Side-chain changes in a nanobody directed at a TerB family protein

A phenylalanine set in a helix, with a methionine and several acidic residues close by, marks the site studied here. The target is a TerB family tellurite resistance protein from Gammaproteobacteria, possibly a single domain of it. All structures and binding effects described here are computed, and none is measured.

Target sequence: MTEKEYAIHMIRWINKLGLPDIEPAKRAFFMAKSFWKEGNTENFEAIKNELWLWVDNNGGPRITSERDMVIVRMIMCVASEDVTEVRDMGFFEDLLVSLGFSYDEAYEGTE

Starting nanobody: EVQLVESGGGVVQPGGSLRLSCVASRIRISSSTTAWYRQTPGNQRDWLATIFTKGETNYADSVKGRFTVSRDNAKNTVYLQMNSLRPEDTALYYCRDTFGDYWGQGTLVTVSS

Backbone model:
Amino acid sequence: MTEKEYAIHMIRWINKLGLPDIEPAKRAFFMAKSFWKEGNTENFEAIKNELWLWVDNNGGPRITSERDMVIVRMIMCVASEDVTEVRDMGFFEDLLVSLGFSYDEAYEGTE
Amino acid sequence: EVQLVESGGGVVQPGGSLRLSCVASRIRISSSTTAWYRQTPGNQRDWLATIFTKGETNYADSVKGRFTVSRDNAKNTVYLQMNSLRPEDTALYYCRDTFGDYWGQGTLVTVSS
Repeated sequence: MTEKEYAIHMIRWINKLGLPDIEPAKRAFFMAKSFWKEGNTENFEAIKNELWLWVDNNGGPRITSERDMVIVRMIMCVASEDVTEVRDMGFFEDLLVSLGFSYDEAYEGTE
Repeated sequence: EVQLVESGGGVVQPGGSLRLSCVASRIRISSSTTAWYRQTPGNQRDWLATIFTKGETNYADSVKGRFTVSRDNAKNTVYLQMNSLRPEDTALYYCRDTFGDYWGQGTLVTVSS
């Protein structure tokens, strides 16, 4: 998968799961769609900092039993100009497994 | 604060083997995703291998079949077994906790005759 194809793949998953009622996460996801689907210029530095602050204030990044936290972390994967590392590692797929999907389901359509 | 400490680097001949260790504190490795990276001077860090929370593993094509990531939950340690080493594997090797984006200090591997 190209970076763009993989980013769109991640956006599809997040749409399927539903956005949490968390304002900076909604804005980050909108920016990600703007960048990857519409080709607009976006600067993710500030929104990523806002999301890390939310994560830190809401129990930290390791709470995989909390659906909203996991989805925020999934949004952070695609709220970036470069998704090569996430794609190659399979970190997004690991987050899906945290939500109860199998590895086969999480990787479906990526190759 | 989470700390990761790599060890086991050294000088080895081409074709040789090394096992790197990444000892974690203030997290449980069994509840985290840990990755190995390497870096040569003037370049970005290259992803090599990941061990996921549930124990599944994934590898970069450049090391698949030669490197193996594993962990020992009782010792809170992640390992990278490196076999059939080549001069191009010479690098500073890091472990990373991907959930919190924490990095170790790195351990140097030199593959030279």

Numbering is sequential along each chain and follows no antibody scheme. Initially, binder T98 and F99 in CDR3 rest against that phenylalanine, target F91. CDR2 lies along target G90, D94, V97 and Y103, the framework meets target E85, D88 and M89, and CDR1 reaches target R62 and D94. Every change is made in the binder, and each variant is built from and compared with the reference, the best design so far.

1. All told, the E56F, N58K, T98M variant is predicted to bind far more strongly than the starting design. Binder F56 replaces a carboxylate with an aromatic ring against target Y103. K58 hydrogen-bonds to the target backbone at R87 and D88, where asparagine reached D88 and M89. M98 offers target M89 and F91 a longer nonpolar side chain and gains a backbone hydrogen bond to target R73. Better hydrophobic matching may contribute, though no change is isolated. All three carry forward.

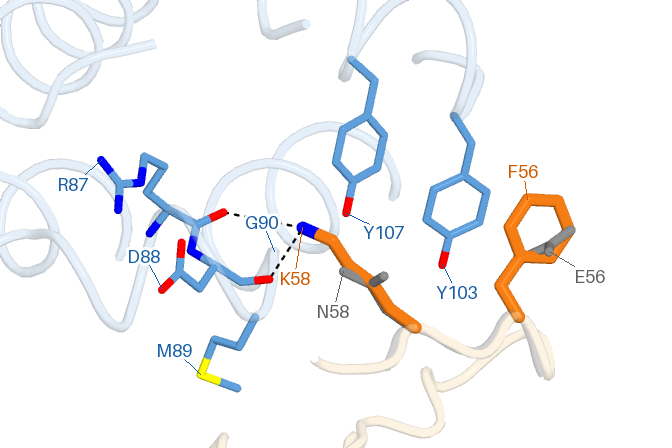
N58K and E56F are shown with old side chains in gray, new ones in orange, and target residues including R87, D88 and Y103 in blue. Throughout, dashed lines are the polar contacts of just the one model drawn; the text counts only contacts that most of the models share.

2. With I27D and D101L, predicted affinity is seemingly far lower than that of the reference. Binder D27 adds a salt bridge to the existing contact with target R62, and L101 settles against target W52, which aspartate only grazed. However, the backbone of binder F99 loses its hydrogen bond to target R73, suggesting that these local gains disturb CDR3. Neither change is kept.

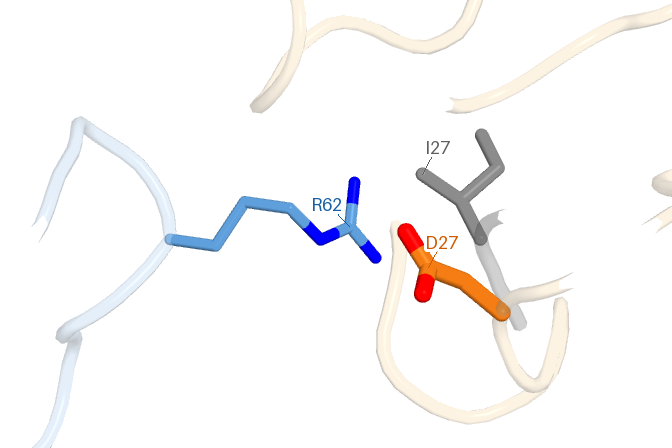
I27D is shown beside target R62.

3. F56W and D101V probably leave the binder holding the target much less tightly, according to the prediction. The larger ring of W56 still lies on target Y103, while V101 finds no stable partner. Binder M98 loses its backbone bond to target R73, again suggesting a less well seated CDR3. The reference stands.

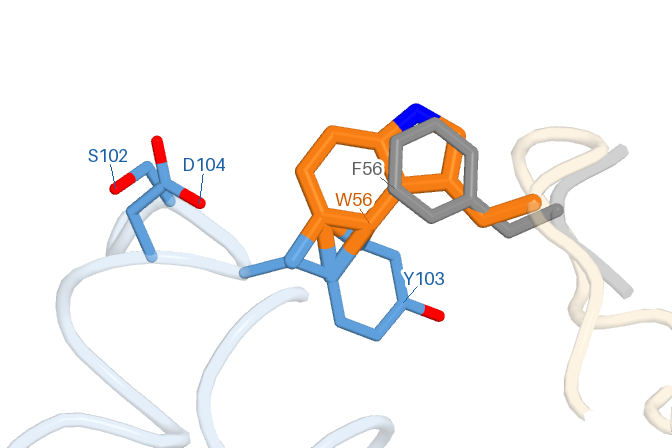
F56W is shown with target S102, Y103 and D104.

4. Overall, the I27L, T33I, R96I variant is expected to bind far more weakly and is dropped. In the reference, binder I27 touches target R62, T33 hydrogen-bonds to target D94, and R96 pairs with target E85. Isoleucine can make neither polar interaction, but the variant cannot be placed reliably on the target, so the cause remains uncertain.

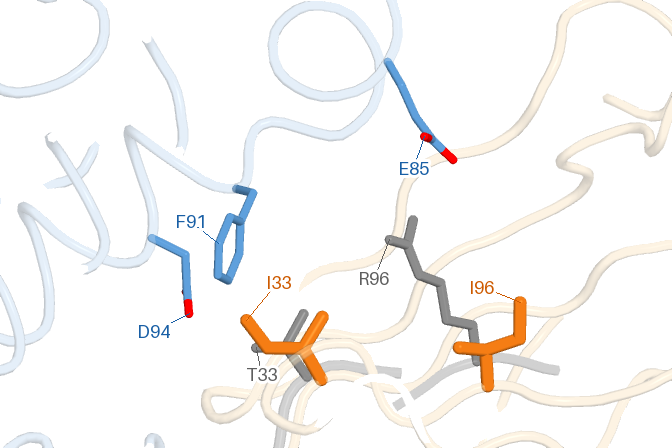
T33I and R96I are shown with target E85, F91 and D94.

5. The modelled affinity of the I27L, F56L variant appears lower, so the reference stays. Both leucines keep the earlier partners, target R62 and Y103 respectively. The contacts do not explain the decline.

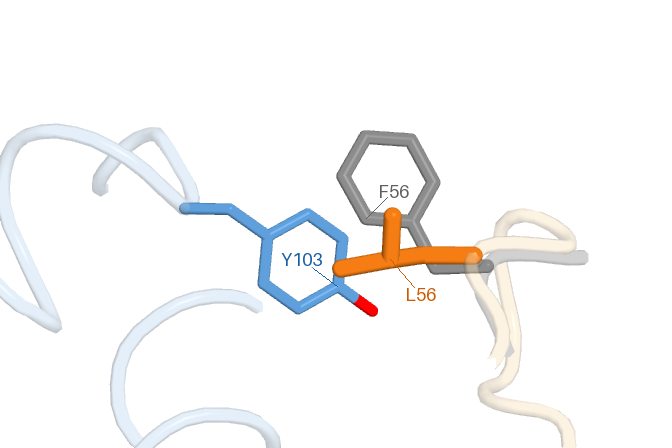
F56L is shown beside target Y103.

6. K54R, F56N and F99Y are predicted to leave binding about as tight as before. Binder R54 stays against target V97, and Y99 reproduces the phenylalanine's contacts with target R62, T64, R73 and F91. N56 both touches and hydrogen-bonds to target Y103, which may compensate for the missing ring. The changes are not adopted.

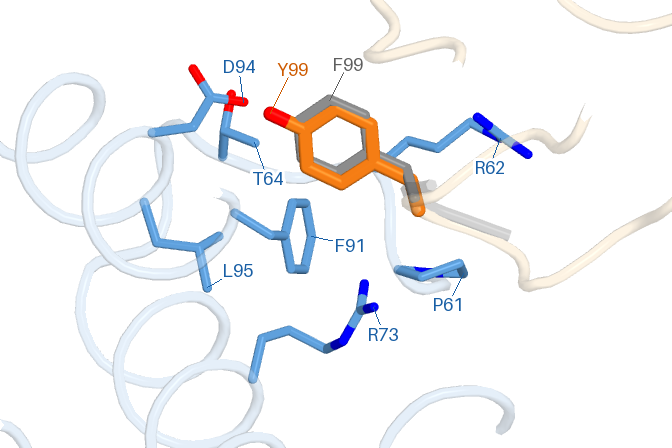
F99Y is shown among target residues including R62, T64, R73 and F91.

7. On balance, the K54R, K58R, F99E variant is computed to bind more weakly. Binder R54 remains on target V97, and R58 bonds to the target backbone at D88 and M89. E99 forms a salt bridge with target R73 but leaves target T64 and F91, while binder T33 loses its bond to target D94. A charge pair may be a poor substitute for aromatic packing here. The reference is retained.

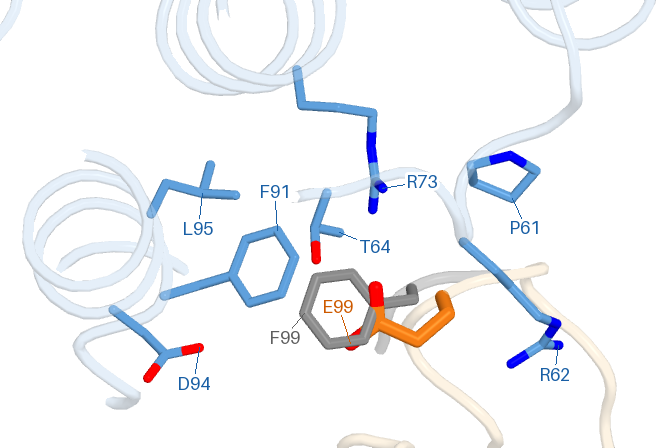
F99E is shown with target R62, T64, R73 and F91.

8. With F52L and T53M, predicted affinity appears far higher than that of the reference. Binder L52 keeps target G90 and D94 and also reaches target Y103. Where threonine only brushed target D94, M53 bonds to it through its backbone and lies across target D94, V97 and S98. Binder K54 gains a backbone bond to target Y103. Flexible nonpolar side chains plausibly let CDR2 fit the helical surface more closely. Elsewhere, binder I27 and D97 release target R62, and F99 now sits among target I63, F91, L95 and S98. Both changes enter the reference.

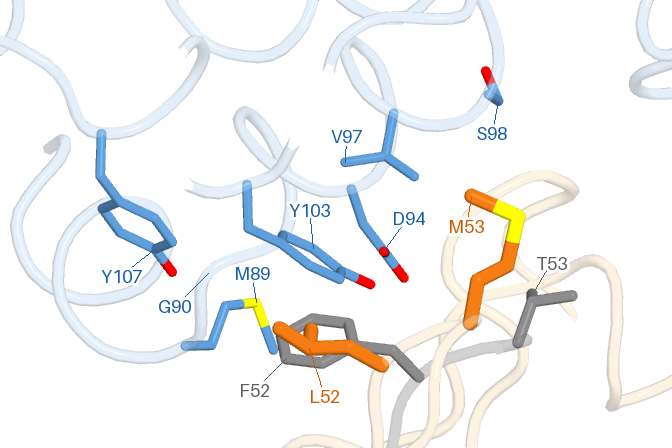
F52L and T53M are shown with target G90, D94, V97, S98 and Y103.

9. T33S, L52R and F56L probably loosen binding, as modelled, and are not kept. Binder R52 gains a salt bridge with target D94 and hydrogen bonds to target G90 and Y107, while L56 stays on target Y103. However, S33 scarcely reaches target F91 and D94, which threonine engaged, and binder M53 and K54 lose their backbone bonds. The new polar contacts seem insufficient to offset these losses.

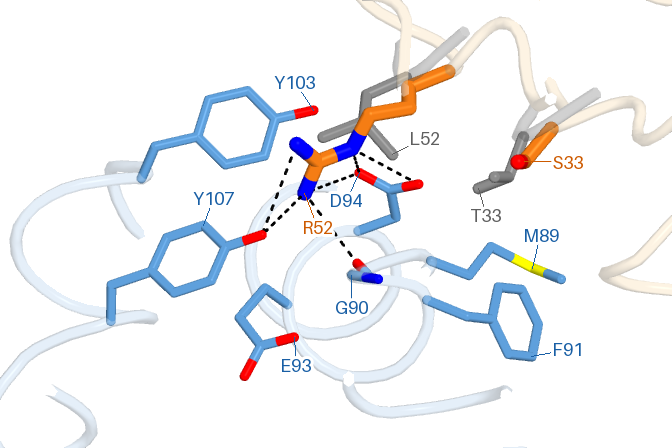
L52R and T33S are shown with target G90, F91, D94 and Y107.

10. All told, the T33N, A35I, Y102E variant is predicted to bind far more weakly. Binder N33 turns from target F91 and D94 to the backbone of target M89, I35 presses on that same methionine, and E102 gives up the tyrosine's contact with target R62. The nanobody shifts, and its W47 leaves target E85 and M89. Added bulk at position 35 may displace the framework. The reference is unchanged.

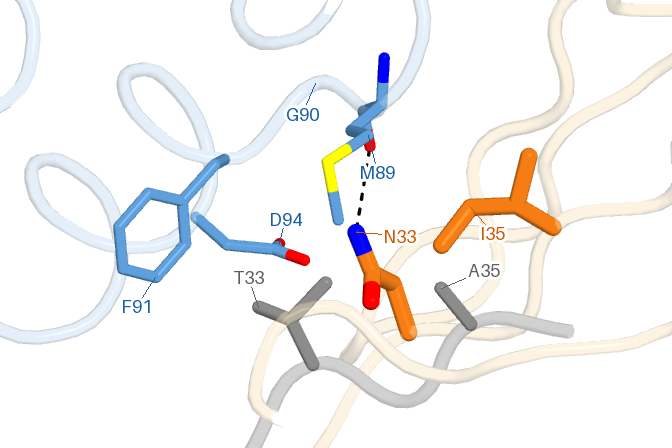
T33N and A35I are shown with target M89, G90, F91 and D94.

11. The computed affinity of the L52V, F99L, G100R variant is seemingly much lower, and it is set aside. The shorter V52 retains only target D94. Binder L99 leaves the hydrophobic patch around target F91 for target P61, while R100 trades glycine's backbone bond with target R62 for contacts with target W52 and D56. The binder moves on the target, perhaps because the smaller side chains anchor it poorly or the arginine needs room.

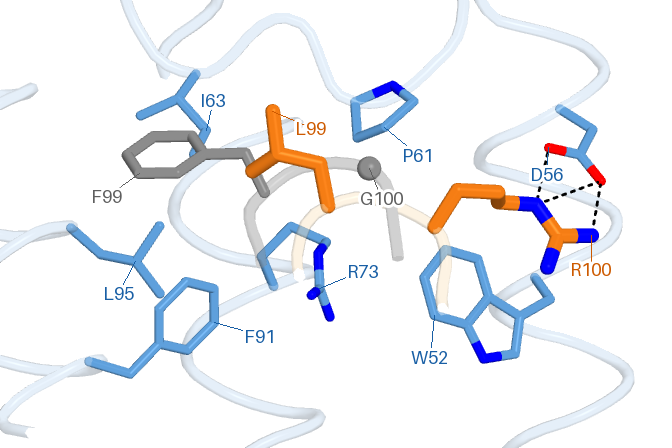
F99L and G100R are shown with target W52, D56, P61 and F91.

12. K54R, F56N and F99Y, applied to the present reference, are expected to leave binding far less tight. Binder R54 lacks the backbone bond to target Y103, and N56 touches that ring without a hydrogen bond. Y99 exchanges target I63, L95 and S98 for R62 and T64, while binder G100 and Y102 lose target R62. The same changes are neutral in variant 6, so they may undo the fit acquired in variant 8. They are discarded.

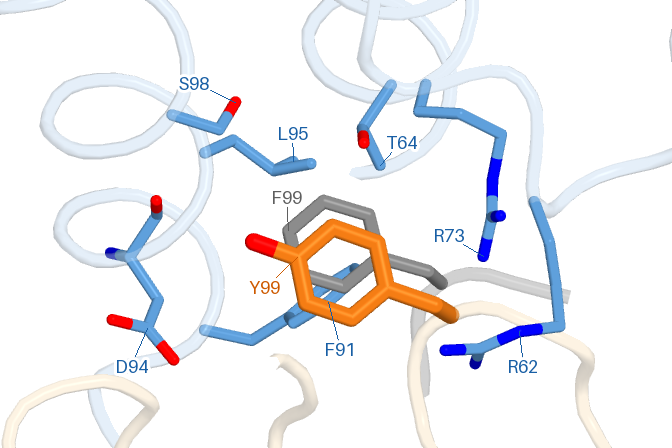
F99Y is shown with target R62, T64, F91, L95 and S98.

13. Overall, the T50R, K54Y, F99W variant binds more weakly in the prediction. Binder R50 keeps threonine's bond to the backbone of target M89, and W99 preserves the phenylalanine's contacts while adding target V70. Y54, however, loses target Y103 and only skims target V97, and binder M53 loses its bond to target D94. The cost may therefore lie mainly in CDR2. The reference stays.

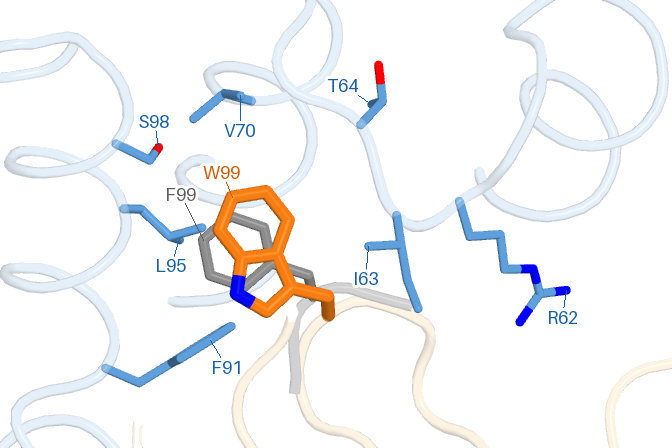
F99W is shown with target I63, V70, F91, L95 and S98.

14. With L52Y and K58W, predicted affinity appears far lower, and neither change is kept. In the reference, binder L52 fits against target G90, D94 and Y103, and K58 touches target M89 and bonds to target Y107. Bulky rings might crowd this region, but no dependable model of the complex emerges to confirm it.

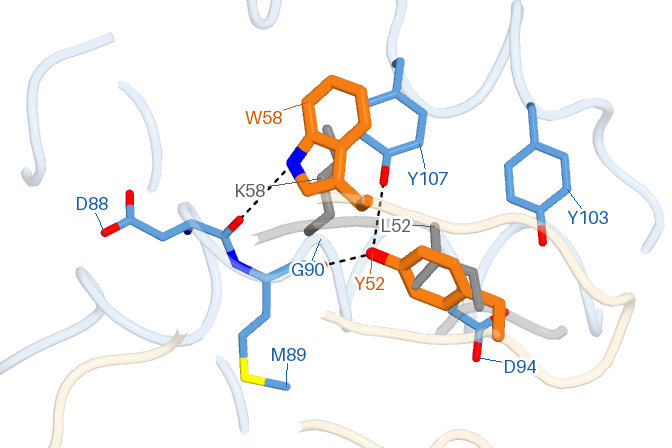
L52Y and K58W are shown with target M89, G90, D94, Y103 and Y107.

15. T33Y, M53R and F99Y probably leave the binder much less tightly bound, as computed. Binder Y33 spreads over target M89, G90, F91 and D94. R53 forms a salt bridge with target D94 but abandons target V97, and Y99 again leaves target I63, L95 and S98. Binder K54 also loses its backbone bond to target Y103. Added polar bonds apparently fail to replace the original packing, and the reference holds.

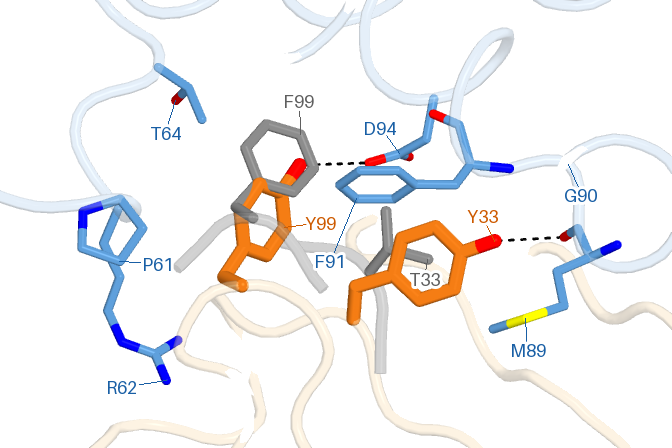
F99Y and T33Y are shown with target R62, T64, M89, F91 and D94.

16. Taken together, M53F and R96E give far weaker predicted binding and are dropped. Binder F53 keeps target D94 and V97 but not S98. E96 loses the salt bridge to target E85, and binder Y37 loses its hydrogen bond there, although binder R45 now pairs with that glutamate. Repulsion between E96 and target E85 is a plausible contributor.

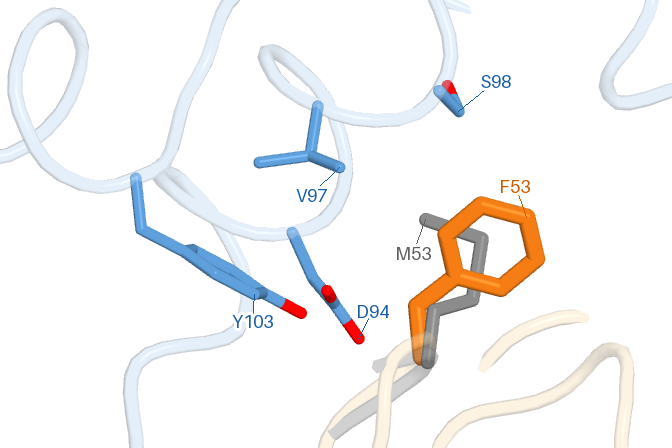
M53F is shown with target D94, V97, S98 and Y103.

17. The modelled affinity of the K54I, F56V, G100D variant is seemingly lower. Binder I54 and V56 both touch target Y103, but I54 lacks the lysine's backbone bond to it and its contact with target V97. D100 meets target R62 without glycine's backbone bond or a new salt bridge. The lost main-chain interactions may account for the decline. The reference remains.

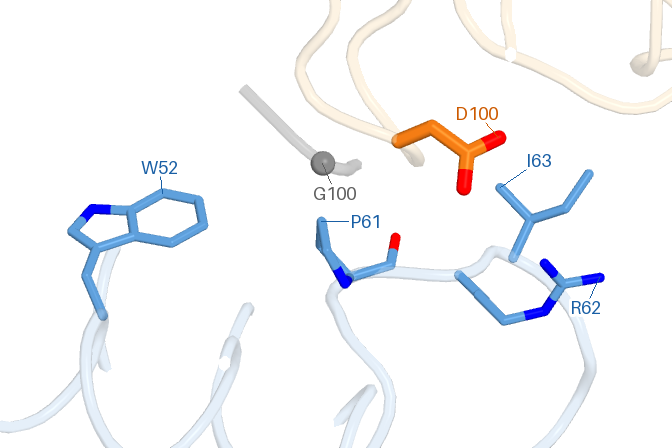
G100D is shown with target W52, P61, R62 and I63.

18. S32G and R96V are expected to leave binding roughly as tight, and are not adopted. Binder position 32 is peripheral before and after. V96 forfeits the salt bridge to target E85 but also removes a positive charge near target R73, while binder R28 and S31 gain hydrogen bonds to target R62. These effects may cancel, which suggests that the salt bridge is dispensable.

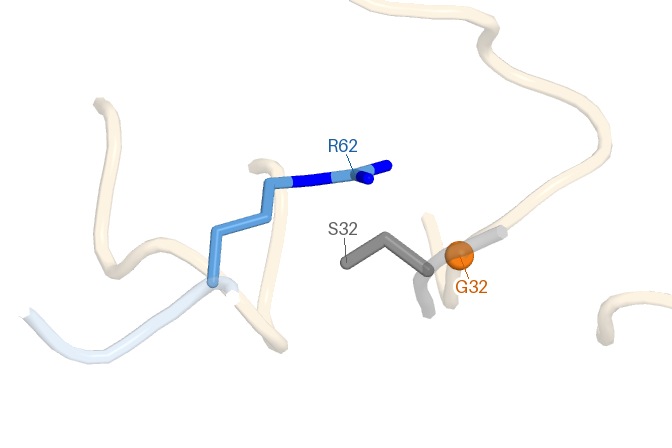
S32G is shown beside target R62.

19. All told, the L52K, M53Y variant is predicted to bind about as well as the reference, which is retained. Binder K52 still lies against target D94 and Y103, adding a salt bridge to the former and hydrogen bonds to target M89, G90 and Y107. Y53 reproduces the methionine's contacts, including the backbone bond to target D94. Preserving that arrangement may explain why the pair is tolerated.

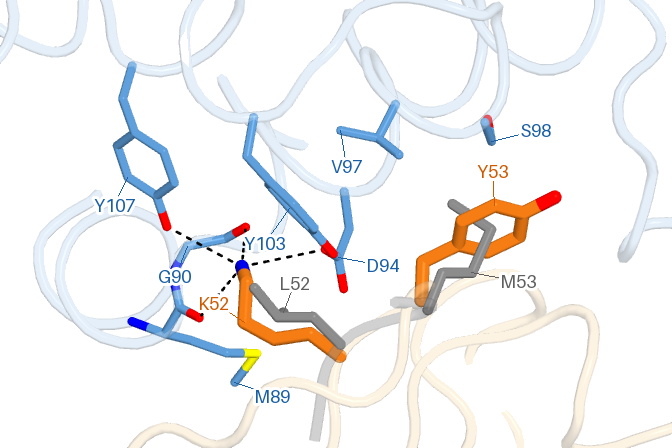
L52K and M53Y are shown with target G90, D94, V97, Y103 and Y107.

The best design overall is variant 8, which carries F52L, T53M, E56F, N58K and T98M and is predicted to bind far more strongly than the starting nanobody.

Final sequence: EVQLVESGGGVVQPGGSLRLSCVASRIRISSSTTAWYRQTPGNQRDWLATILMKGFTKYADSVKGRFTVSRDNAKNTVYLQMNSLRPEDTALYYCRDMFGDYWGQGTLVTVSS

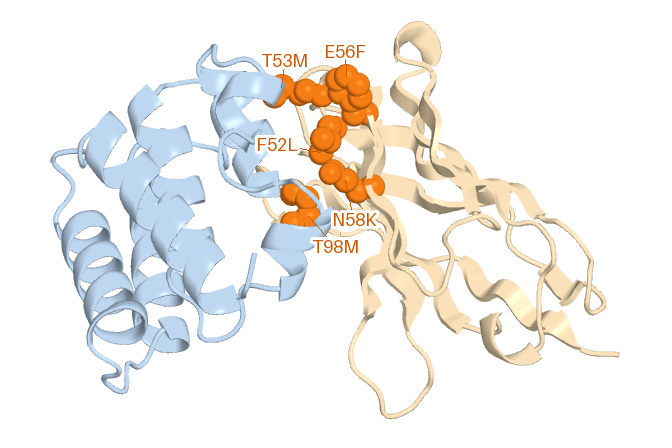
The final complex is shown with the target in pale blue, the binder in pale orange, and side chains that differ from the start as orange spheres.

The predictions favor a binder that covers the target's nonpolar helical surface while keeping its own backbone bonded to target R73, D94 and Y103. Because the changes come in groups, preferences at single positions are inferences. In CDR2, the favored residues are L52 and M53 along target G90 to S98, with lysine and tyrosine a comparable pair, followed by K54 and F56 at target Y103 and K58 at target M89 and Y107. In CDR3, they are a nonpolar M98 over target M89 and F91, the plain aromatic ring of F99 among target I63, F91 and L95, and a small G100 beside target R62. Binder T33 suits target F91 and D94, while framework Y37 and W47, never varied, cover target E85 to M89.

The predictions disfavor variants with an acidic or aliphatic residue at binder position 99, or tyrosine there once L52 and M53 are present. The same holds for an acid at position 96, large rings at 52 and 58 together, and replacements of T33, G100 or D101. Extra salt bridges bring no predicted benefit when packing or backbone hydrogen bonds are lost alongside them.